# Designing a minibinder for a DUF86 protein

The target is a DUF86 domain-containing protein from Rhizorhabdus wittichii.

Target sequence: MDDRKLAHELETIELLVARARETVGKHDRRSFAEDRDAVDATAYRLAMIGEHCKRLPPDLQERHPNLPWRQMVGLRNIVSHAYDEIDTGIIWSAATARLDEIGRMCRDEKRRLDPEGSREGGA

Starting binder: SKTVPEMIDDFVRKLEEAANDEKAFGSIVMNAAIYMAFPKVTPAEFEDFRRRLKALAPKVGPQNQEALNYLIDALRTD

Here is the predicted structure of the unmutated complex.
């Protein structure tokens, strides 16, 4: 996979994480469960995070062994099949547990692709 | 705010209750797979859930065996 395509996948995952975090951040568990638009949008974003994670190369995944890669990449089929049957508390738990960790992985891997993109001198 | 072990206990209970109801069982399988993808779950917790799912298999109706096996496989950590 070339670096431009990989960077695009990481940026897409990062954007999905940020949007999911923004949506759940407006709520607590109870208010989230009562907001069908928020639940549906979050379920979609989790599924798409899984789809884009599936495209990431194995050596990248090996650098982040604490992420549950096998489970994350399986999500699109699950969500697209039966999103109306998915428990809102499960969506809430999934979206509030480790999206930060996924976002950090994306930032770390983007820095690895373009270490010179950081401004030199840092001062 | 249930802990991961408490959530696993709930999933196992619900799957047993739905052992002969294809729609309900399938829904619980999907919710379990989503749940286990994102919280910080330890390898021991994954293996405990898998072990309890395997123990459930004799009680699960034939229409639900494929979904049960899907979940057992989806929870591997190797």
């Amino acid at each position: 996979m070339d670096d431009r395509k990989l960077a695009h996948e990481l940026e897409t995952i990062e954007l999905l994480v940020a949007r999911a975090r923004e949506t759940v951040g407006k709520h607590d568990r109870r208010s989230f469960a009562e907001d069908r638009d928020a639940v549906d949008a979050t379920a979609y974003r989790l599924a798409m995070i899984g789809e884009h994670c599936k495209r990431l190369p194995p050596d990248l995944q090996e650098r982040h062994p604490n992420l549950p890669w096998r489970q994350m990449v399986g999500l699109r089929n699950i969500v697209s099949h039966a999103y109306d049957e998915i428990d809102t508390g499960i969506i809430w738990s999934a979206a509030t547990a480790r999206l930060d960790e996924i976002g950090r992985m994306c930032r770390d891997e983007k820095r690895r692709l373009d270490p010179e993109g950081s401004r030199e001198g840092g001062a | 705010s249930k802990t991961v072990p408490e959530m696993i206990d709930d999933f196992v209970r619900k799957l047993e209750e739905a052992a002969n109801d294809e729609k309900a069982f399938g829904s619980i399988v999907m919710n379990a797979a989503i749940y286990m993808a994102f919280p910080k779950v330890t390898p021991a917790e994954f293996e405990d859930f898998r072990r309890r799912l395997k123990a459930l298999a004799p009680k699960v109706g034939p229409q639900n065996q494929e979904a049960l096996n899907y979940l057992i496989d989806a929870l591997r950590t190797d």

All structures and binding changes here are computed, not measured, and reflect how a model judges each variant's interface.

## Helices 1 to 4 and the loop after helix 2

What does F11E + K23S do in the binder's first two helices?

Prediction: The pair is expected to hurt. Binder Phe11 only grazes target Ile90, as Lys23 does target Glu85, yet the variant cannot be placed reliably. Such faint contacts explain little, though glutamate may suit a hydrophobic neighbor poorly.

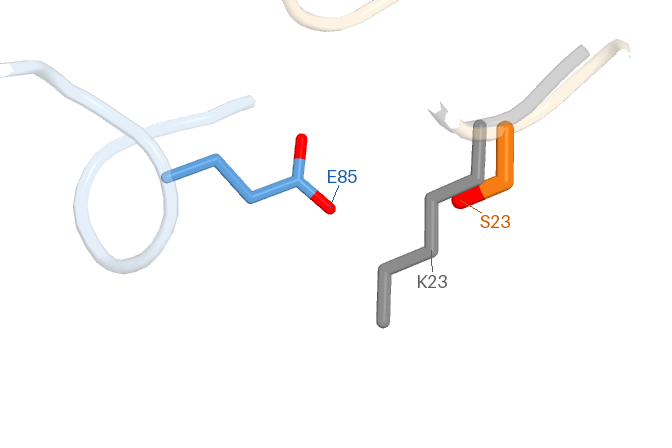
K23S beside target Glu85, with the old side chain gray, the new one orange and the target blue. Dashes in these pictures mark polar contacts in a single prediction; the text counts only contacts that most of the models share.

How does F38M + D73E fare in helices 2 and 4?

Prediction: A weaker binder is expected. Binder Phe38 fills a pocket lined by target Leu46, Leu75, Ala94, Arg98, Leu99 and Ile102, while Asp73 forms a salt bridge with target Arg70. The changes preserve hydrophobicity and charge but alter shape, and the binding mode becomes uncertain.

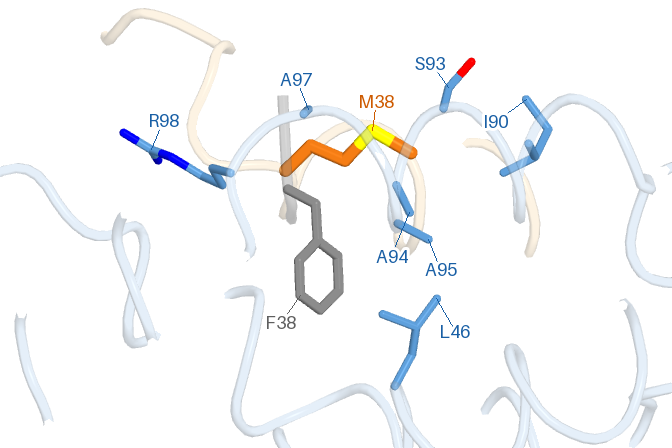
F38M laid onto the earlier pose, near target Leu46, Ala94 and Arg98.

What about F11L + F46L, in helices 1 and 3?

Prediction: This is expected to hurt. The binder's rings lie near target Ile90 and against target Gln71, respectively. With smaller leucines there, no dependable pose emerges, and neither change can be singled out.

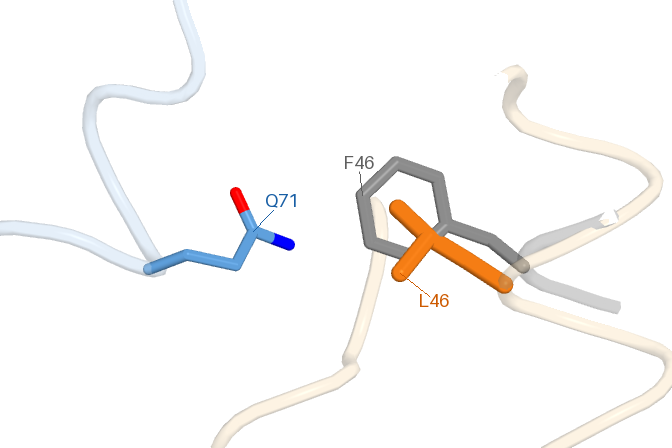
F46L beside target Gln71.

What happens with F38A + F46N?

Prediction: The variant is expected to be a weaker binder, and its placement is unresolved. Alanine would leave the target's pocket largely empty, while asparagine shrinks the surface offered to target Gln71.

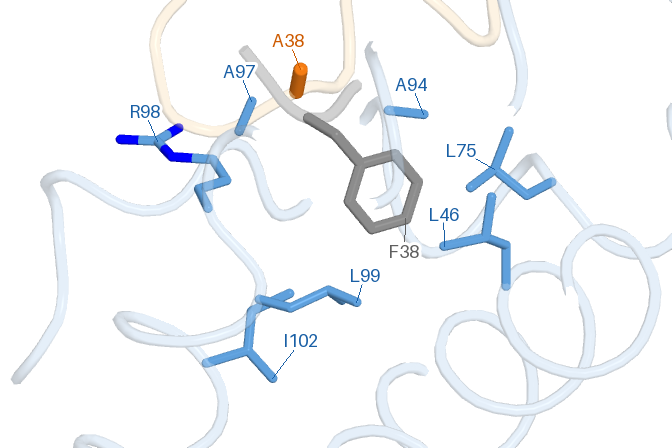
F38A laid onto the earlier pose, near target Leu46, Leu75 and Leu99.

Does K40H, in the loop after helix 2, matter?

Prediction: It is expected to make little difference. Binder Lys40 skims target Arg98 and Glu101, whereas histidine rests against Arg98, apparently an even trade. The starting design remains the incumbent.

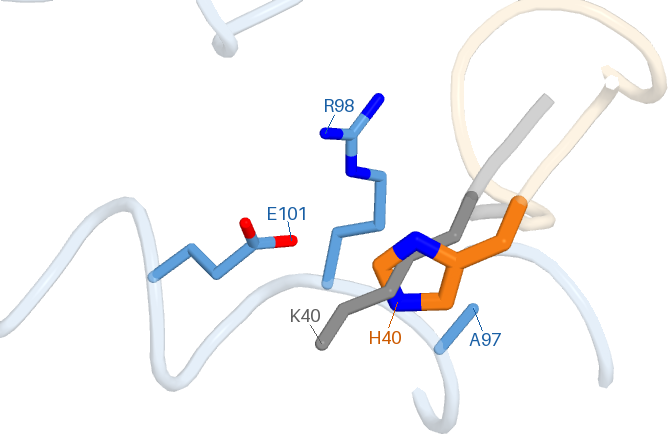
K40H near target Ala97, Arg98 and Glu101.

## The faces of helices 2 and 4

Where does N31Q + Y70N lead?

Prediction: It is expected to help, and becomes the incumbent. Binder Asn31 hydrogen-bonds to the backbone of target Asp87 and touches Ile90. The longer glutamine keeps both and also reaches target Ile86 and the backbone of Glu85. Binder position 70 stays peripheral, and Lys23 gains a salt bridge to target Asp84. Glutamine's reach is a plausible cause, though it is not tested alone.

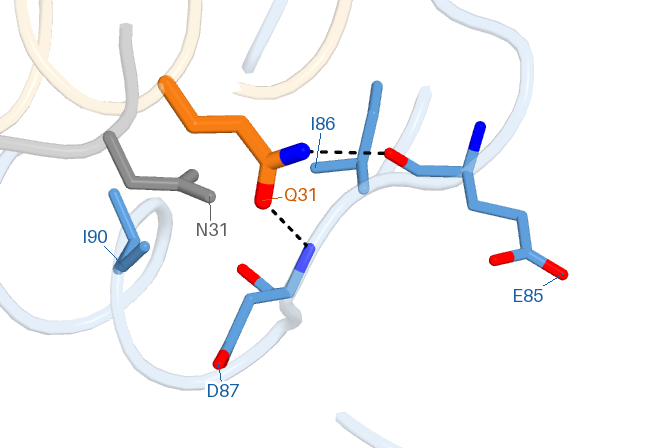
N31Q among target Glu85, Ile86, Asp87 and Ile90.

What follows from F38I + N70H?

Prediction: A much weaker binder is expected, with no trustworthy pose. Binder Asn70 only brushes target Asn77 and Ile78, so suspicion falls on position 38, where branched isoleucine may fill the pocket less well than a ring.

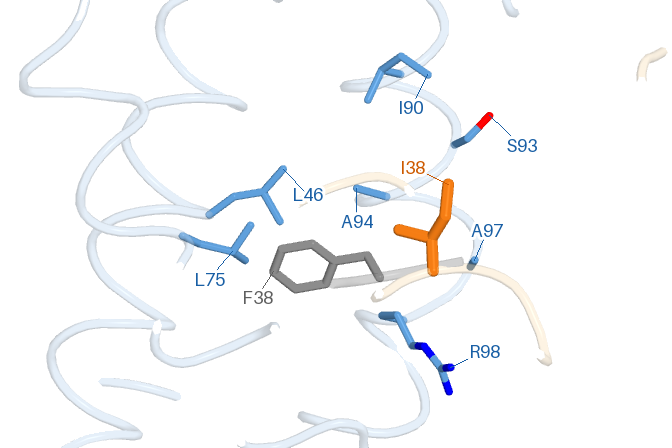
F38I near target Leu46, Leu75 and Ala94.

What does M30E do in helix 2?

Prediction: It is expected to hurt. Binder Met30 nestles against target Ile78, Val79 and Tyr83. Glutamate leaves the docking uncertain, probably because burying a charge against this nonpolar patch is costly.

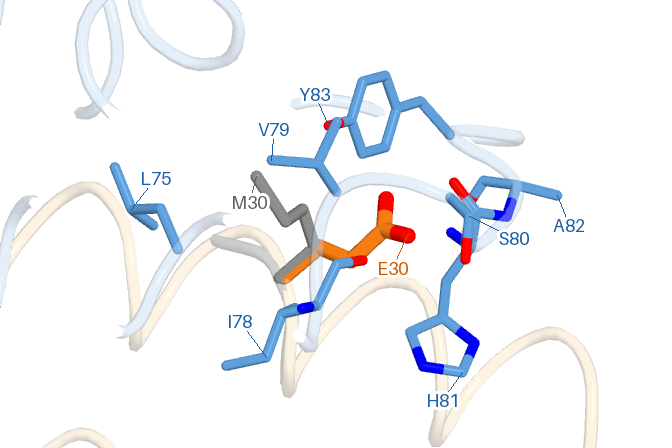
M30E laid onto the earlier pose, near target Ile78, Val79 and Tyr83.

And F46S + T77E, in helix 3 and the binder's tail?

Prediction: This pair is expected to weaken binding. Binder Phe46 leans on target Gln71, and Thr77 sits at the fringe of target Arg70 and Gln71. Glutamate might seem suited to the arginine, but with serine replacing the ring, no clear pose appears.

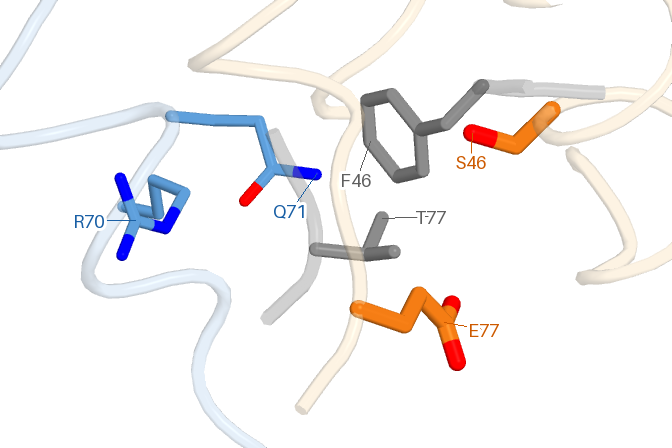
F46S + T77E beside target Arg70 and Gln71.

How does F11L + A74V compare?

Prediction: It is expected to be a stronger binder, and is carried forward. Binder Ala74 touches target Gly74; valine extends that contact to target Gln71 and Ile78, with a backbone hydrogen bond to Gln71. Glycine's missing side chain plausibly leaves room for it. Binder Leu11 has less contact with target Ile90 than phenylalanine had, while Lys40 gains a salt bridge to target Glu101.

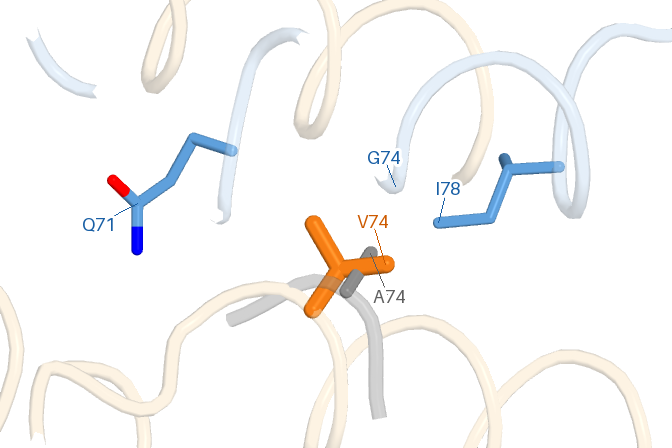
A74V against target Gln71, Gly74 and Ile78.

What is the net effect of V29Q + Q31D + F46T + L75M?

Prediction: Together they are expected to hurt. Binder Gln29 and Met75 move into closer contact with target Ile78 and Gln71, respectively, but Thr46 recedes from Gln71. Binder Asp31 loses target Glu85 and Ile86 and puts a negative charge beside target Asp87. That repulsion may contribute, though the blame cannot be assigned.

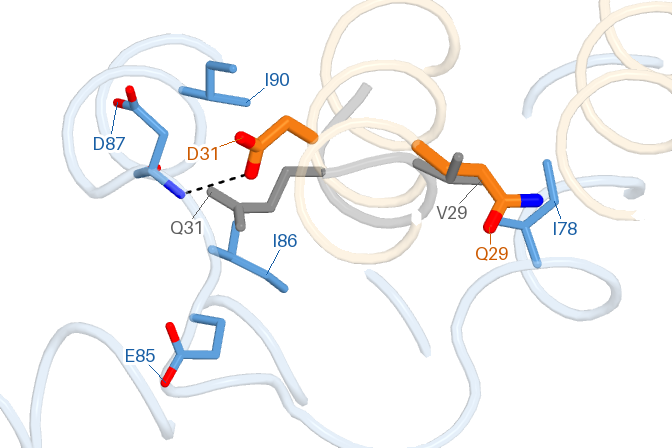
Q31D + V29Q near target Ile78, Glu85, Ile86 and Asp87.

What does L75F alone do in helix 4?

Prediction: It is expected to hurt badly. Binder Leu75 hardly meets target Gln71, and phenylalanine finds no lasting partner. Binder Arg76 loses target Arg70 and Gln71, and Lys40 loses its salt bridge. The bulky ring may disturb the binder's own packing.

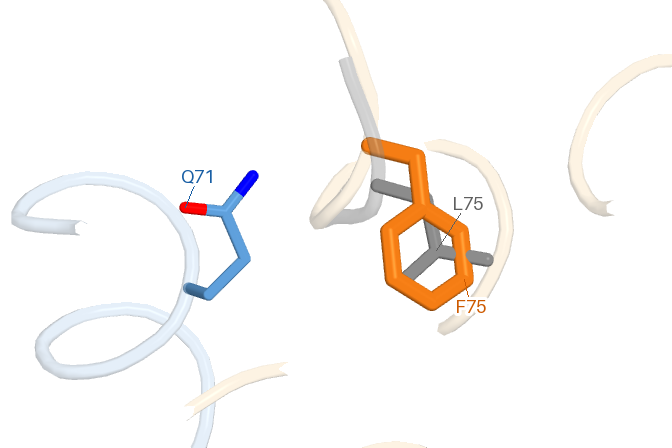
L75F near target Gln71.

How about A33D + Y35F, both in helix 2?

Prediction: The variant is expected to be a far weaker binder. Binder Ala33 lies against target Ile78; aspartate instead pairs with target Arg70 in a shifted pose. Binder Phe35 keeps target Ile90 but loses Ser93, which tyrosine reached. The new salt bridge apparently cannot repay the lost fit.

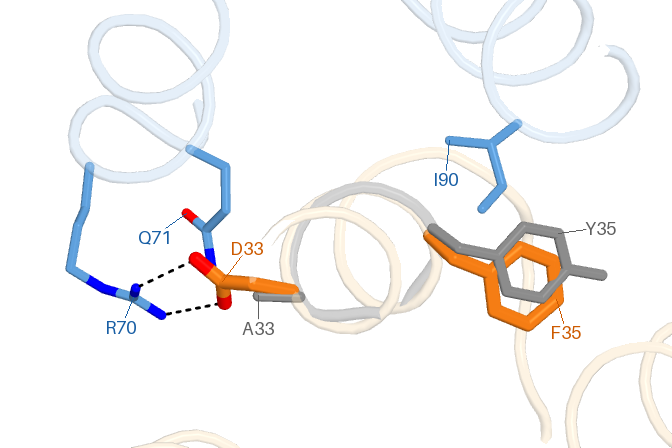
A33D + Y35F near target Arg70, Gln71 and Ile90, with the old binder laid onto the new pose.

What comes of L11F + V74F?

Prediction: A large loss of binding is expected. Binder Phe74 meets the same target residues as valine, and Phe11 regains contact with target Ile90. However, binder Lys14 and Lys23 lose their salt bridges to target Asp87 and Asp84, even as Asp73 gains one to target Arg70. Earlier incumbents carried Phe11, so crowding at position 74 is the likelier cause.

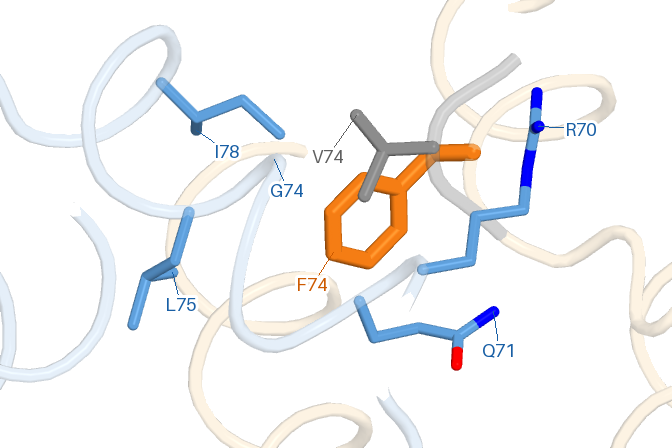
V74F against target Gln71, Gly74 and Ile78.

## The pocket and its rim

What does F38L + K40E do where helix 2 ends?

Prediction: It is expected to hurt severely, leaving no reliable pose. Leucine offers the pocket less surface than binder Phe38, and glutamate would face target Glu101 with a like charge where Lys40 made a salt bridge. Either could be responsible.

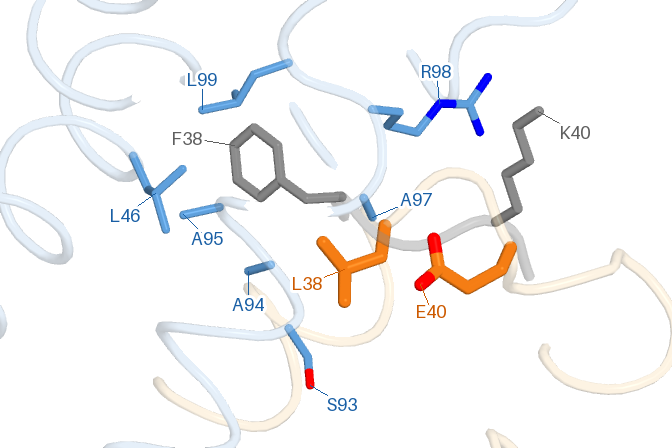
F38L + K40E laid onto the earlier pose, near target Leu46, Ala94 and Arg98.

What about P39V, in the same loop?

Prediction: This is expected to be a much stronger binder, and takes over as incumbent. Binder Pro39 touches target Ala94 and Ala97, whereas valine rests on target Ser93. That exchange hardly explains the size of the gain; removing proline's backbone constraint may let the loop settle better.

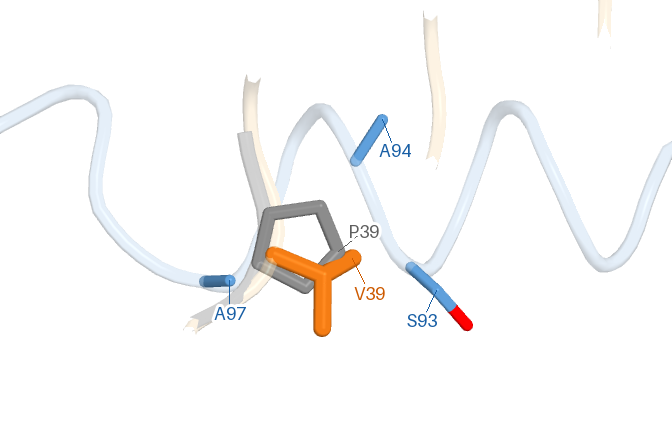
P39V beside target Ser93, Ala94 and Ala97.

How does K14R + K40H + F46L + G61A fare?

Prediction: The set is expected to help, and is kept. Binder Arg14 preserves lysine's salt bridge to target Asp87. Binder His40 stays against target Arg98 and trades a salt bridge with Glu101 for a hydrogen bond. Binder Leu46 still meets target Gln71, and position 61 remains off the interface. These similar contacts do not reveal the source of the gain. K40H was neutral earlier and F46L belonged to a losing pair, so context may matter.

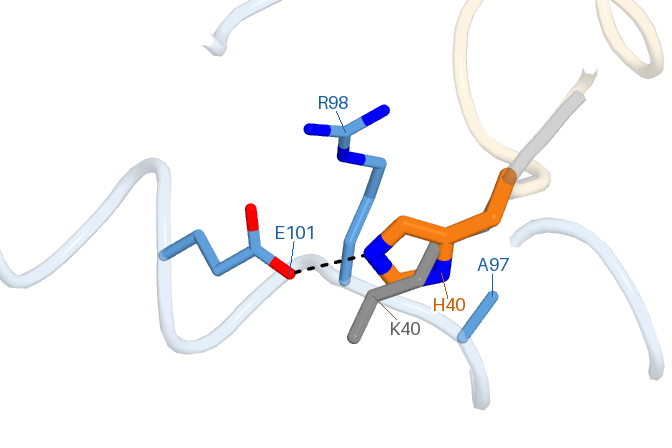
K40H near target Ala97, Arg98 and Glu101.

## The whole interface

The best design combines F11L + K14R + N31Q + P39V + K40H + F46L + G61A + Y70N + A74V. It is predicted to bind far more strongly than the start, with a confidently modelled interface.

Final binder: SKTVPEMIDDLVRRLEEAANDEKAFGSIVMQAAIYMAFVHVTPAELEDFRRRLKALAPKVAPQNQEALNNLIDVLRTD

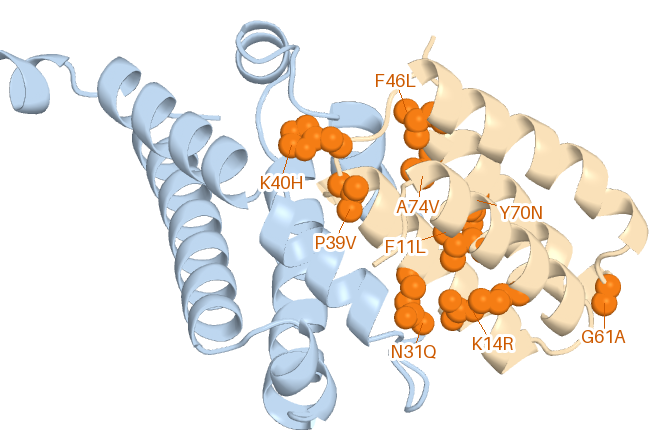
The final complex, with the target pale blue, the binder pale orange and side chains that differ from the start as orange spheres.

The predictions favor a hydrophobic center on binder helix 2. Phe38 fills the pocket around target Leu46, Ile49, Leu75, Ala94, Leu99 and Ile102, and every variant replacing it fares worse, though always alongside another change. Nonpolar Met30 and small Ala33 cover target Ile78, while Tyr35 meets target Ile90 and Ser93.

Around that center, they favor neutral, long-reaching Gln31 at the backbone of target Asp87, a positive residue at binder position 14 for that aspartate's charge, and lysine or histidine at binder position 40 beside target Glu101. Moderate hydrophobic side chains suit the binder's other sites: valine rather than proline at 39, valine at 74 over target Gly74, and leucine or phenylalanine at 46 against target Gln71.

They disfavor glutamate at binder position 30 and phenylalanine at 75. On evidence from combined changes only, they also argue against acids at binder positions 31, 33 and 40, small polar residues at 46, and a large ring at 74.